# Fitting a helical minibinder to an MmcQ/YjbR family protein

A tyrosine, with its broad ring and polar tip, sits in a loop beside the strands of our target, a bacterial MmcQ/YjbR family DNA-binding protein. A 63-residue minibinder lays its first helix across this site.

Target sequence: MNYDSLCKYLEAKPDSRRDMPFGADTLVFKVMGKIFALVAWQADPLTVNLKVDPVEALFLRKQYPAVMAGYHMNKKHWNTVTLDGSIPDAEIQRMIDDSYGLVVKGLSKAQQDRLRMMGWMDDEA

Starting binder: SETEQMRDEELLILGFRMQVKLMAAERAGSPAEPRRTTESVERQFKAILEKAARLLAEDAARQ

Predicted complex (target, then binder):
């Protein structure tokens, strides 16, 4: 998955908002003000940070050498994924969908209802 | 609170940026120069963490 296809997929998520804080080396994608993806767009290979269920995180790290634990203050459930071609695009898209869904499920009911009106589907994006 | 969310987000972003720099240093570090590159990245990481700790301490002092 390259930079263009990655950003296109991230931007297609309902209410996805793109930002570049701290001097332009990291893209931040938010839904309702909450981060669901970070992209080191200048990195080679391209590198992303995604929210993940703690059990799934362990399985992904065992399955894919390109998946490692991300930084987090509270032993958070973020994986860092290197887009070096070893992970199929469909798997990367699934990880993005899962990250987005985890973030949305932490939002208020009112915010989730607004996202459903914008096209969010619980079982799939 | 909103202030705590902003600090958590800032720390997430800073941590990711540091992780990416460390990964890049390891890939670029031939055996000839690995220590110098790593030390530079570690210094930047310490500076970022120190700044984050200052922000958290300032917030705590305001109640």
């Amino acid at each position: 998955m390259n930079y263009d296809s990655l950003c296109k997929y991230l931007e297609a998520k309902p209410d996805s908002r793109r930002d570049m804080p701290f001097g332009a080396d990291t893209l931040v994608f938010k839904v309702m003000g909450k981060i669901f993806a970070l992209v080191a767009w200048q990195a080679d290979p391209l590198t992303v940070n995604l929210k993940v269920d703690p059990v799934e995180a362990l399985f992904l790290r065992k399955q894919y050498p390109a998946v490692m634990a991300g930084y987090h203050m509270n032993k958070k459930h973020w994986n860092t994924v290197t887009l070096d071609g070893s992970i199929p695009d469909a798997e990367i898209q699934r990880m993005i969908d899962d990250s987005y869904g985890l973030v949305v499920k932490g939002l208020s009911k009112a915010q989730q209802d607004r996202l459903r009106m914008m096209g969010w589907m619980d079982d799939e994006a | 609170s909103e202030t705590e969310q902003m600090r958590d987000e800032e720390l997430l972003i800073l941590g990711f940026r540091m992780q990416v720099k460390l990964m890049a240093a390891e890939r670029a570090g031939s055996p000839a120069e690995p220590r110098r590159t790593t030390e530079s990245v570690e210094r930047q990481f310490k500076a970022i963490l120190e700044k984050a700790a200052r922000l958290l301490a300032e917030d705590a002092a305001r109640q």

All structures and changes in binding here come from computation, not measurement. Each variant is made from the running best, initially the starting binder, and compared with it.

## The binder away from the contact face

Binder M18 in helix 1, and T38 and F45 in helix 2, make no lasting target contact. What does M18T/T38Y/F45M do?

Prediction: The variant ranks better and becomes the running best. The new residues also lack steady partners, and binder E10 leaves target F22, so the contacts do not explain the gain.

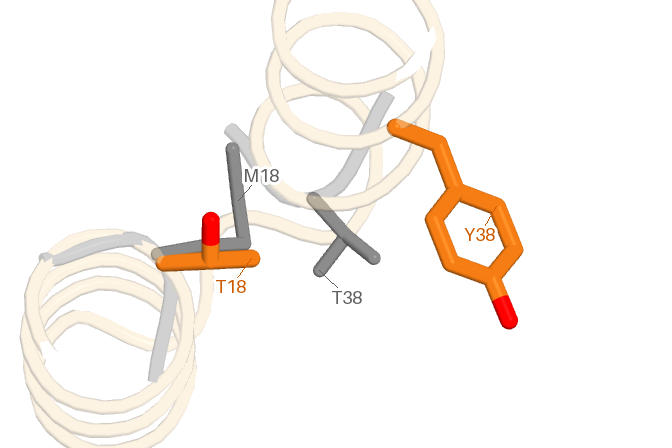
M18T and T38Y, with old side chains gray and new ones orange; target residues, blue in close-ups, are too distant to appear. Here and below, any dashes link polar atoms that lie close in one sampled model; a bond that most other predictions lack is treated as absent in the text.

## Helix 1 and its polar partners

Binder E9 forms a salt bridge with target K30 and touches I35, while binder R17 pairs with target D25 and touches F22. Binder G15 grazes target Y71, and binder Q19 hydrogen-bonds to target T80 and the A69 backbone. How does E9Q/G15Y/R17M/Q19N fare?

Prediction: It ranks far worse, with no reliable bound structure. Lost charges, a shorter amide and added bulk could each contribute.

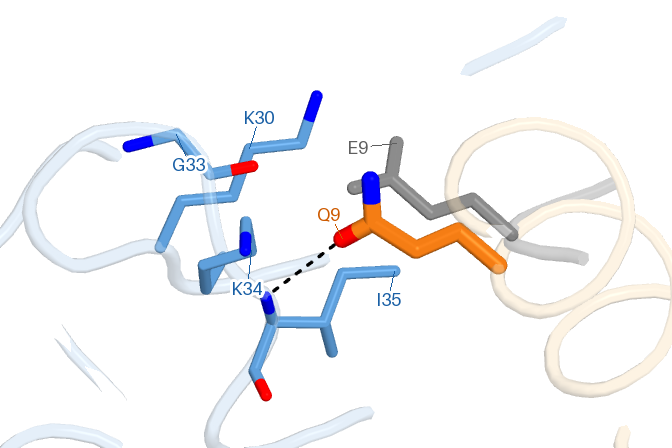
E9Q beside target K30, G33, K34 and I35.

What if R17D alone replaces the binder arginine lying against target F22 and D25?

Prediction: The substitution is expected to hurt. The new aspartate sits near target D25, probably turning attraction into repulsion.

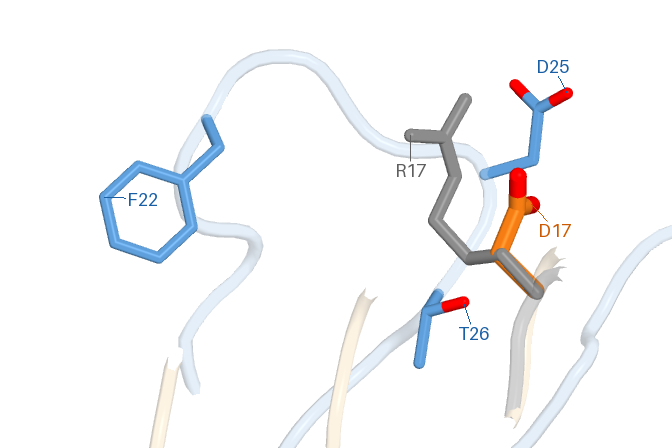
R17D with target F22, D25 and T26.

Binder D8 hydrogen-bonds to N74 in a target loop. What follows from D8L?

Prediction: The design ranks worse. Leucine finds no steady partner, and its hydrocarbon side chain cannot replace the hydrogen bond, a plausible cost. Binder M45 gains target Y71, but binder Q5 and I13 lose their packing against target K34 and L38, respectively.

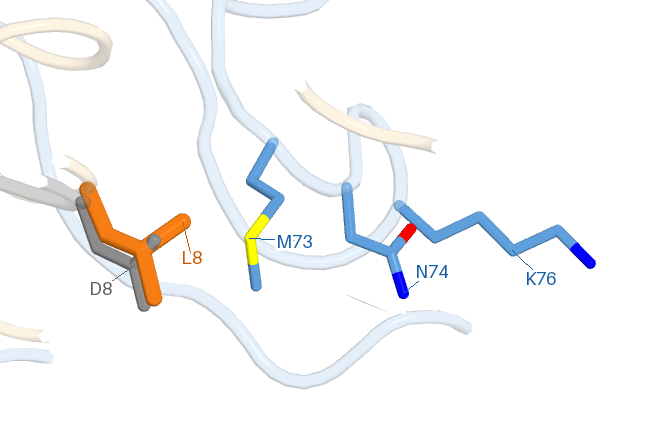
D8L near target M73, N74 and K76.

## The strands and the neighboring loop

Binder F16 nestles among target strand residues T26, L38, V39, A40, T47, V48 and N49. Binder L11 touches target M73, and binder R17 meets target F22 and D25. Where does L11I/F16L/R17I rank?

Prediction: Far worse, and the binder cannot be placed with confidence. Losing both the aromatic ring and the salt bridge may be responsible, though the effects cannot be separated.

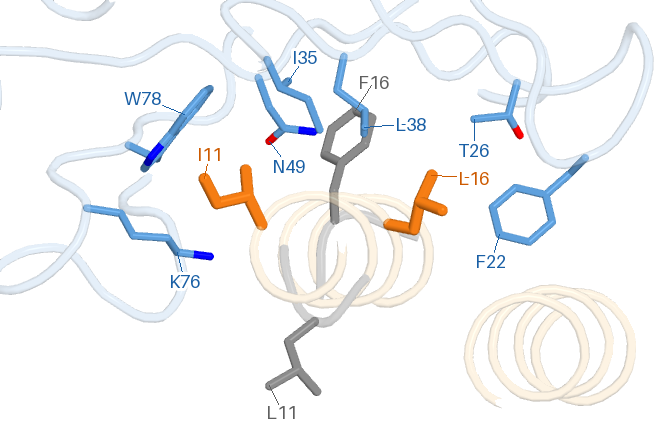
F16L and L11I amid target F22, T26, I35, L38, N49, K76 and W78.

On helix 2, binder V41 has no steady contact with the target. What happens with V41F?

Prediction: The effect is positive, and this becomes the running best. Binder F41 rests against target Y71, although binder R17 loses target F22. The larger ring apparently spans a gap that valine cannot.

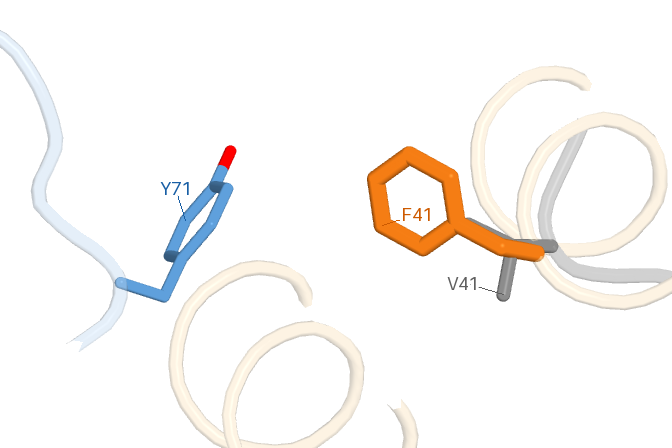
V41F with target Y71.

Binder L12 lies against target I35, L38 and W78, next to binder F16 on the strands, while binder R17 pairs with target D25. How does L12M/F16I/R17T compare?

Prediction: It ranks far worse. M12 loses target L38, I16 keeps only target L38 and N49, and T17 hydrogen-bonds to target T26. Binder K21 takes over the salt bridge to target D25, so thinner packing on the strands seems the likelier cause.

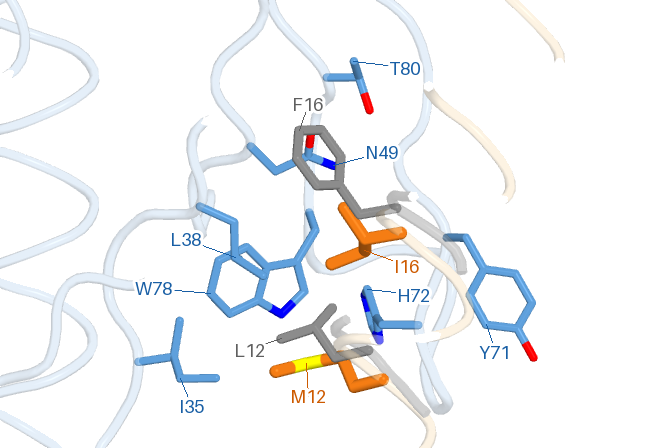
F16I and L12M among target I35, L38, N49, Y71, H72, W78 and T80.

Around the strand-bound F16 of the binder, G15 skims target Y71 and V20 touches target A40 and T47. What comes of G15D/F16M/V20L?

Prediction: The effect is strongly negative, and no dependable binding arrangement emerges. Removing the ring while enlarging its neighbors may spoil the fit of the helix.

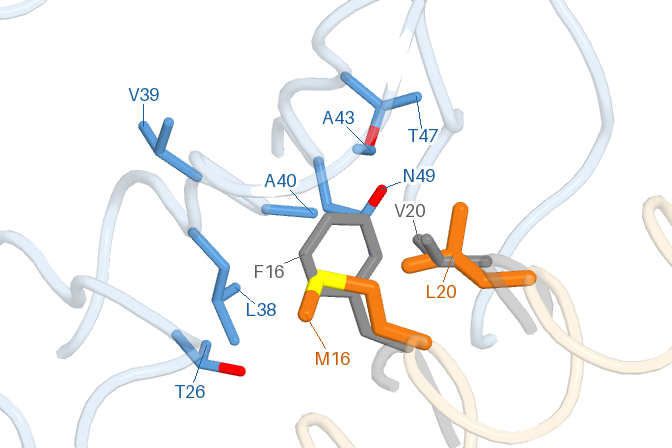
F16M and V20L with target T26, L38, V39, A40, A43, T47 and N49.

Binder D8 now only brushes target M73, which binder L11 also contacts, and binder I13 lies on target P21, V28 and I35. What does D8E/L11F/I13V bring?

Prediction: The variant ranks far worse. E8 touches target M73 and forms a salt bridge with target K76, F11 moves to target Y71, and V13 shifts to target F22 and T26. These new contacts may be poor compensation for the original hydrophobic packing.

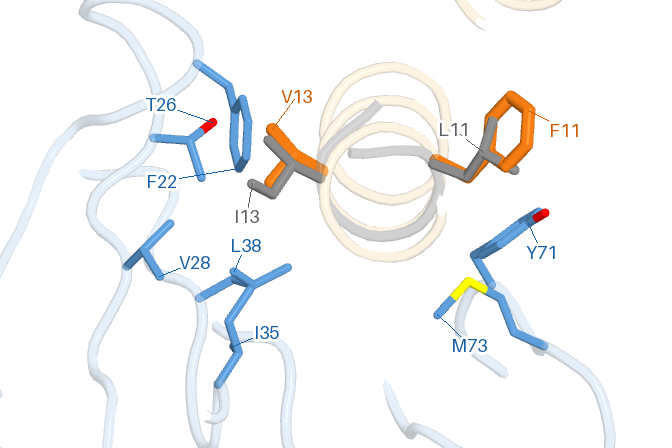
I13V and L11F beside target F22, T26, V28, I35, L38, Y71 and M73.

## Both helices across the site

Binder E9 pairs with target K30 and touches I35, whereas binder A28, Y38 and M45 have no regular target partners. What is the effect of E9D/A28E/Y38T/M45F?

Prediction: It is expected to hurt greatly. The shorter D9 keeps target I35 but loses the salt bridge. Binder F45 and L49 reach target Y71, and binder R27 leaves target P45. These contacts do not single out a cause.

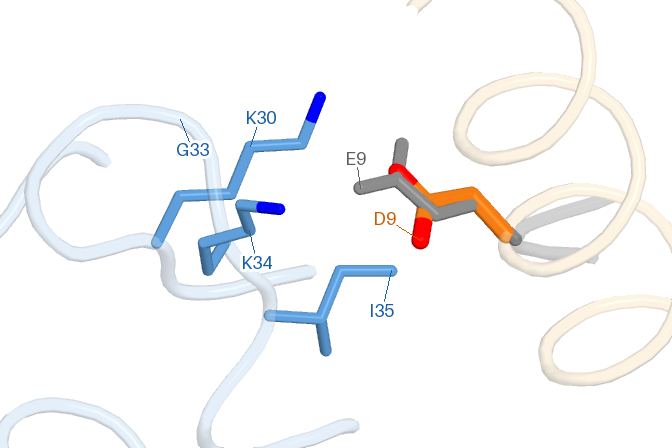
E9D with target K30, G33, K34 and I35.

Binder F16 covers the strand surface around target L38, V39 and A40. How does F16D fare on its own?

Prediction: It ranks far worse, leaving the binder's placement uncertain. A small, charged side chain probably cannot fill the ring's space, and burying it would mean giving up favorable contact with water.

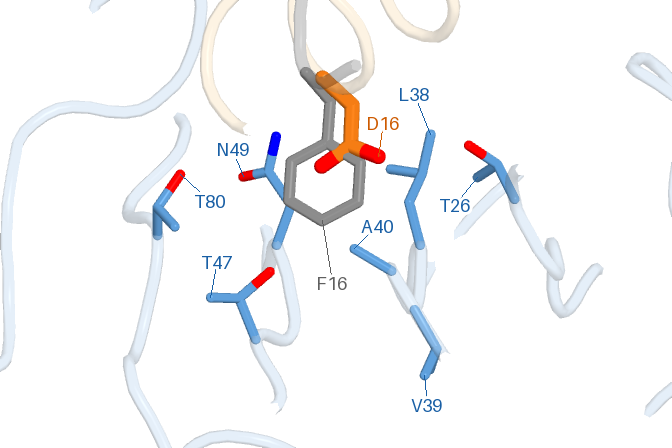
F16D among target T26, L38, V39, A40, T47, N49 and T80.

Binder F41 leans on target Y71. What does F41I, another hydrophobic side chain, do there?

Prediction: The effect is large and negative. I41 makes no lasting target contact, and binder L11 loses target M73. Since valine also lacks a partner here, the ring's reach and flat shape seem to matter more than hydrophobicity alone.

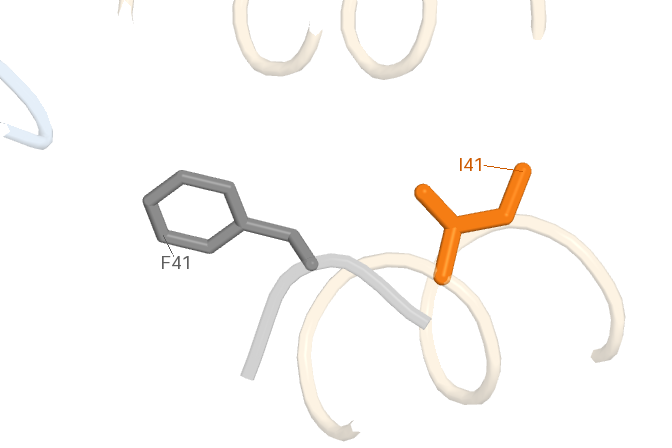
F41I, with the old binder overlaid on the new pose and no target residue near enough to draw.

Binder D8 lightly touches target M73, binder L11 rests on it, and binder F16 occupies the strands. What about D8L/L11M/F16M?

Prediction: This combination ranks far worse and yields no trustworthy complex. Flexible methionine may be a poor stand-in for a rigid ring, but D8L also ranks worse alone in an earlier background and may share the cost.

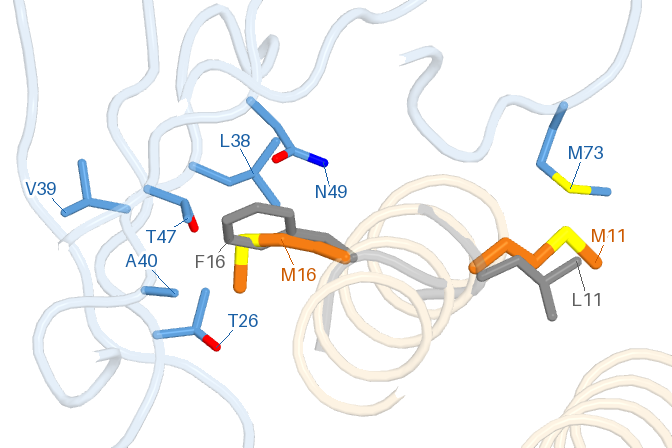
F16M and L11M with target T26, L38, V39, A40, T47, N49 and M73.

Binder E9 still meets target K30 and I35, while P34, Y38 and M45 on helix 2 lack steady target contacts. Where does E9D/P34A/Y38T/M45F land?

Prediction: It ranks better and is carried forward as the running best. D9 again loses the salt bridge, A34 has no target partner, T38 grazes target Y71, and F45 settles against target H72 and M73. Binder T18 gains target Y71, binder Q19 gains target M68, and the binder's L12 backbone hydrogen-bonds to target N74.

This variant differs from the far worse E9D/A28E/Y38T/M45F only at positions 28 and 34. Replacing proline may let helix 2 sit differently, A28E may be harmful, or both.

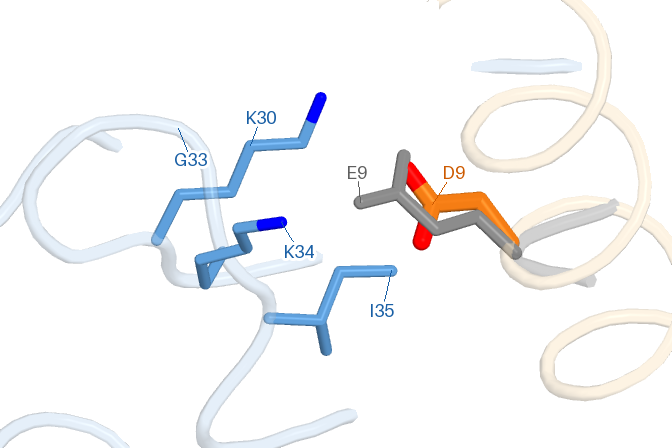
E9D alongside target K30, G33, K34 and I35.

## The middle of helix 1

Binder E10 brushes target F22. Binder L12 contacts target I35, L38, W78 and N74, and binder F16 now touches target T80 as well as its other strand partners. What does E10F/L12Y/F16W do?

Prediction: It is expected to hurt substantially, and the bound arrangement is unresolved. The larger rings may overfill spaces suited to leucine and phenylalanine, though none is tested alone.

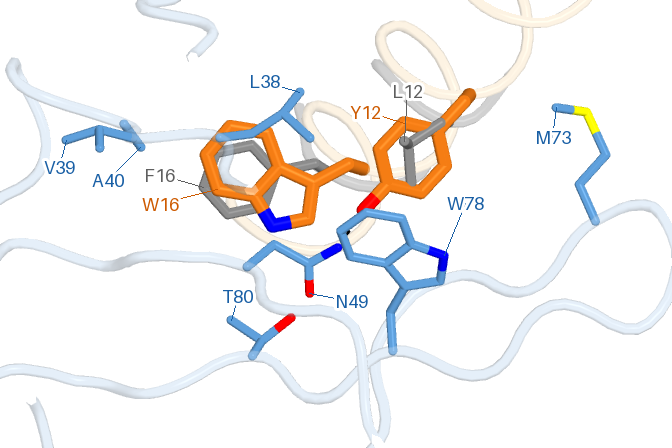
F16W and L12Y amid target L38, V39, A40, N49, M73, W78 and T80.

Binder Q19 lies against target M68, Y71 and T80, hydrogen-bonding to T80 and the target's A69 backbone. How does Q19Y compare?

Prediction: It ranks worse. Tyrosine keeps packing against target M68 and T80 but loses the hydrogen bonds, suggesting that glutamine's amide suits this spot. Binder T18 and L22 also lose target Y71, and binder L12 loses its bond to target N74.

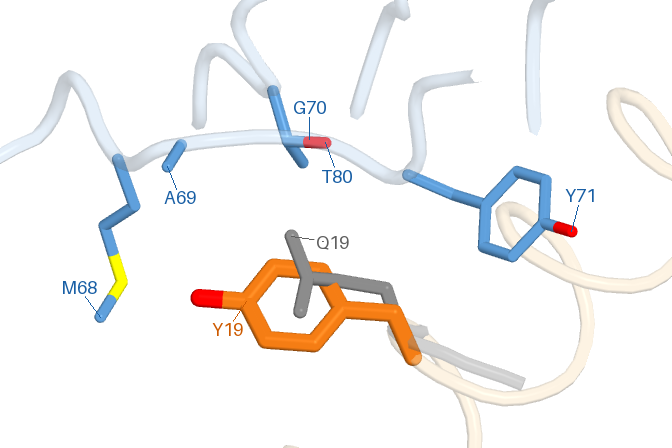
Q19Y beside target M68, A69, G70, Y71 and T80.

## The whole interface

The overall best is the E9D/P34A/Y38T/M45F variant, which ranks far better than the start and has a confidently predicted interface. Positions 38 and 45 return to their starting residues, so the net change is E9D/M18T/P34A/V41F.

Final binder: SETEQMRDDELLILGFRTQVKLMAAERAGSPAEARRTTESFERQFKAILEKAARLLAEDAARQ

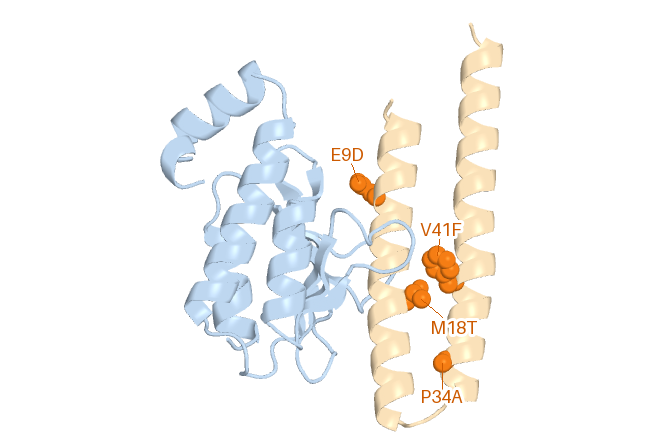
The final complex, with the target pale blue, the binder pale orange and side chains that differ from the start as orange spheres.

The predictions favor a binder with phenylalanine at 16 on the target's strands, surrounded by aliphatic L11, L12, I13 and V20, although evidence for those neighbors comes only from contacts and combined substitutions. They also favor a ring at binder position 41 reaching target Y71, joined in the best design by F45 against target H72 and M73.

Among polar binder residues, they favor R17 opposite target D25, the Q19 amide beside target A69 and T80, and aspartate over leucine at 8. The salt bridge to target K30 appears dispensable in at least one setting. The changes to avoid, by these predictions, are an acid at 16 or 17, tyrosine at 19 and a small branched side chain at 41. Every variant that replaces binder F16, alone or in company, ranks far worse.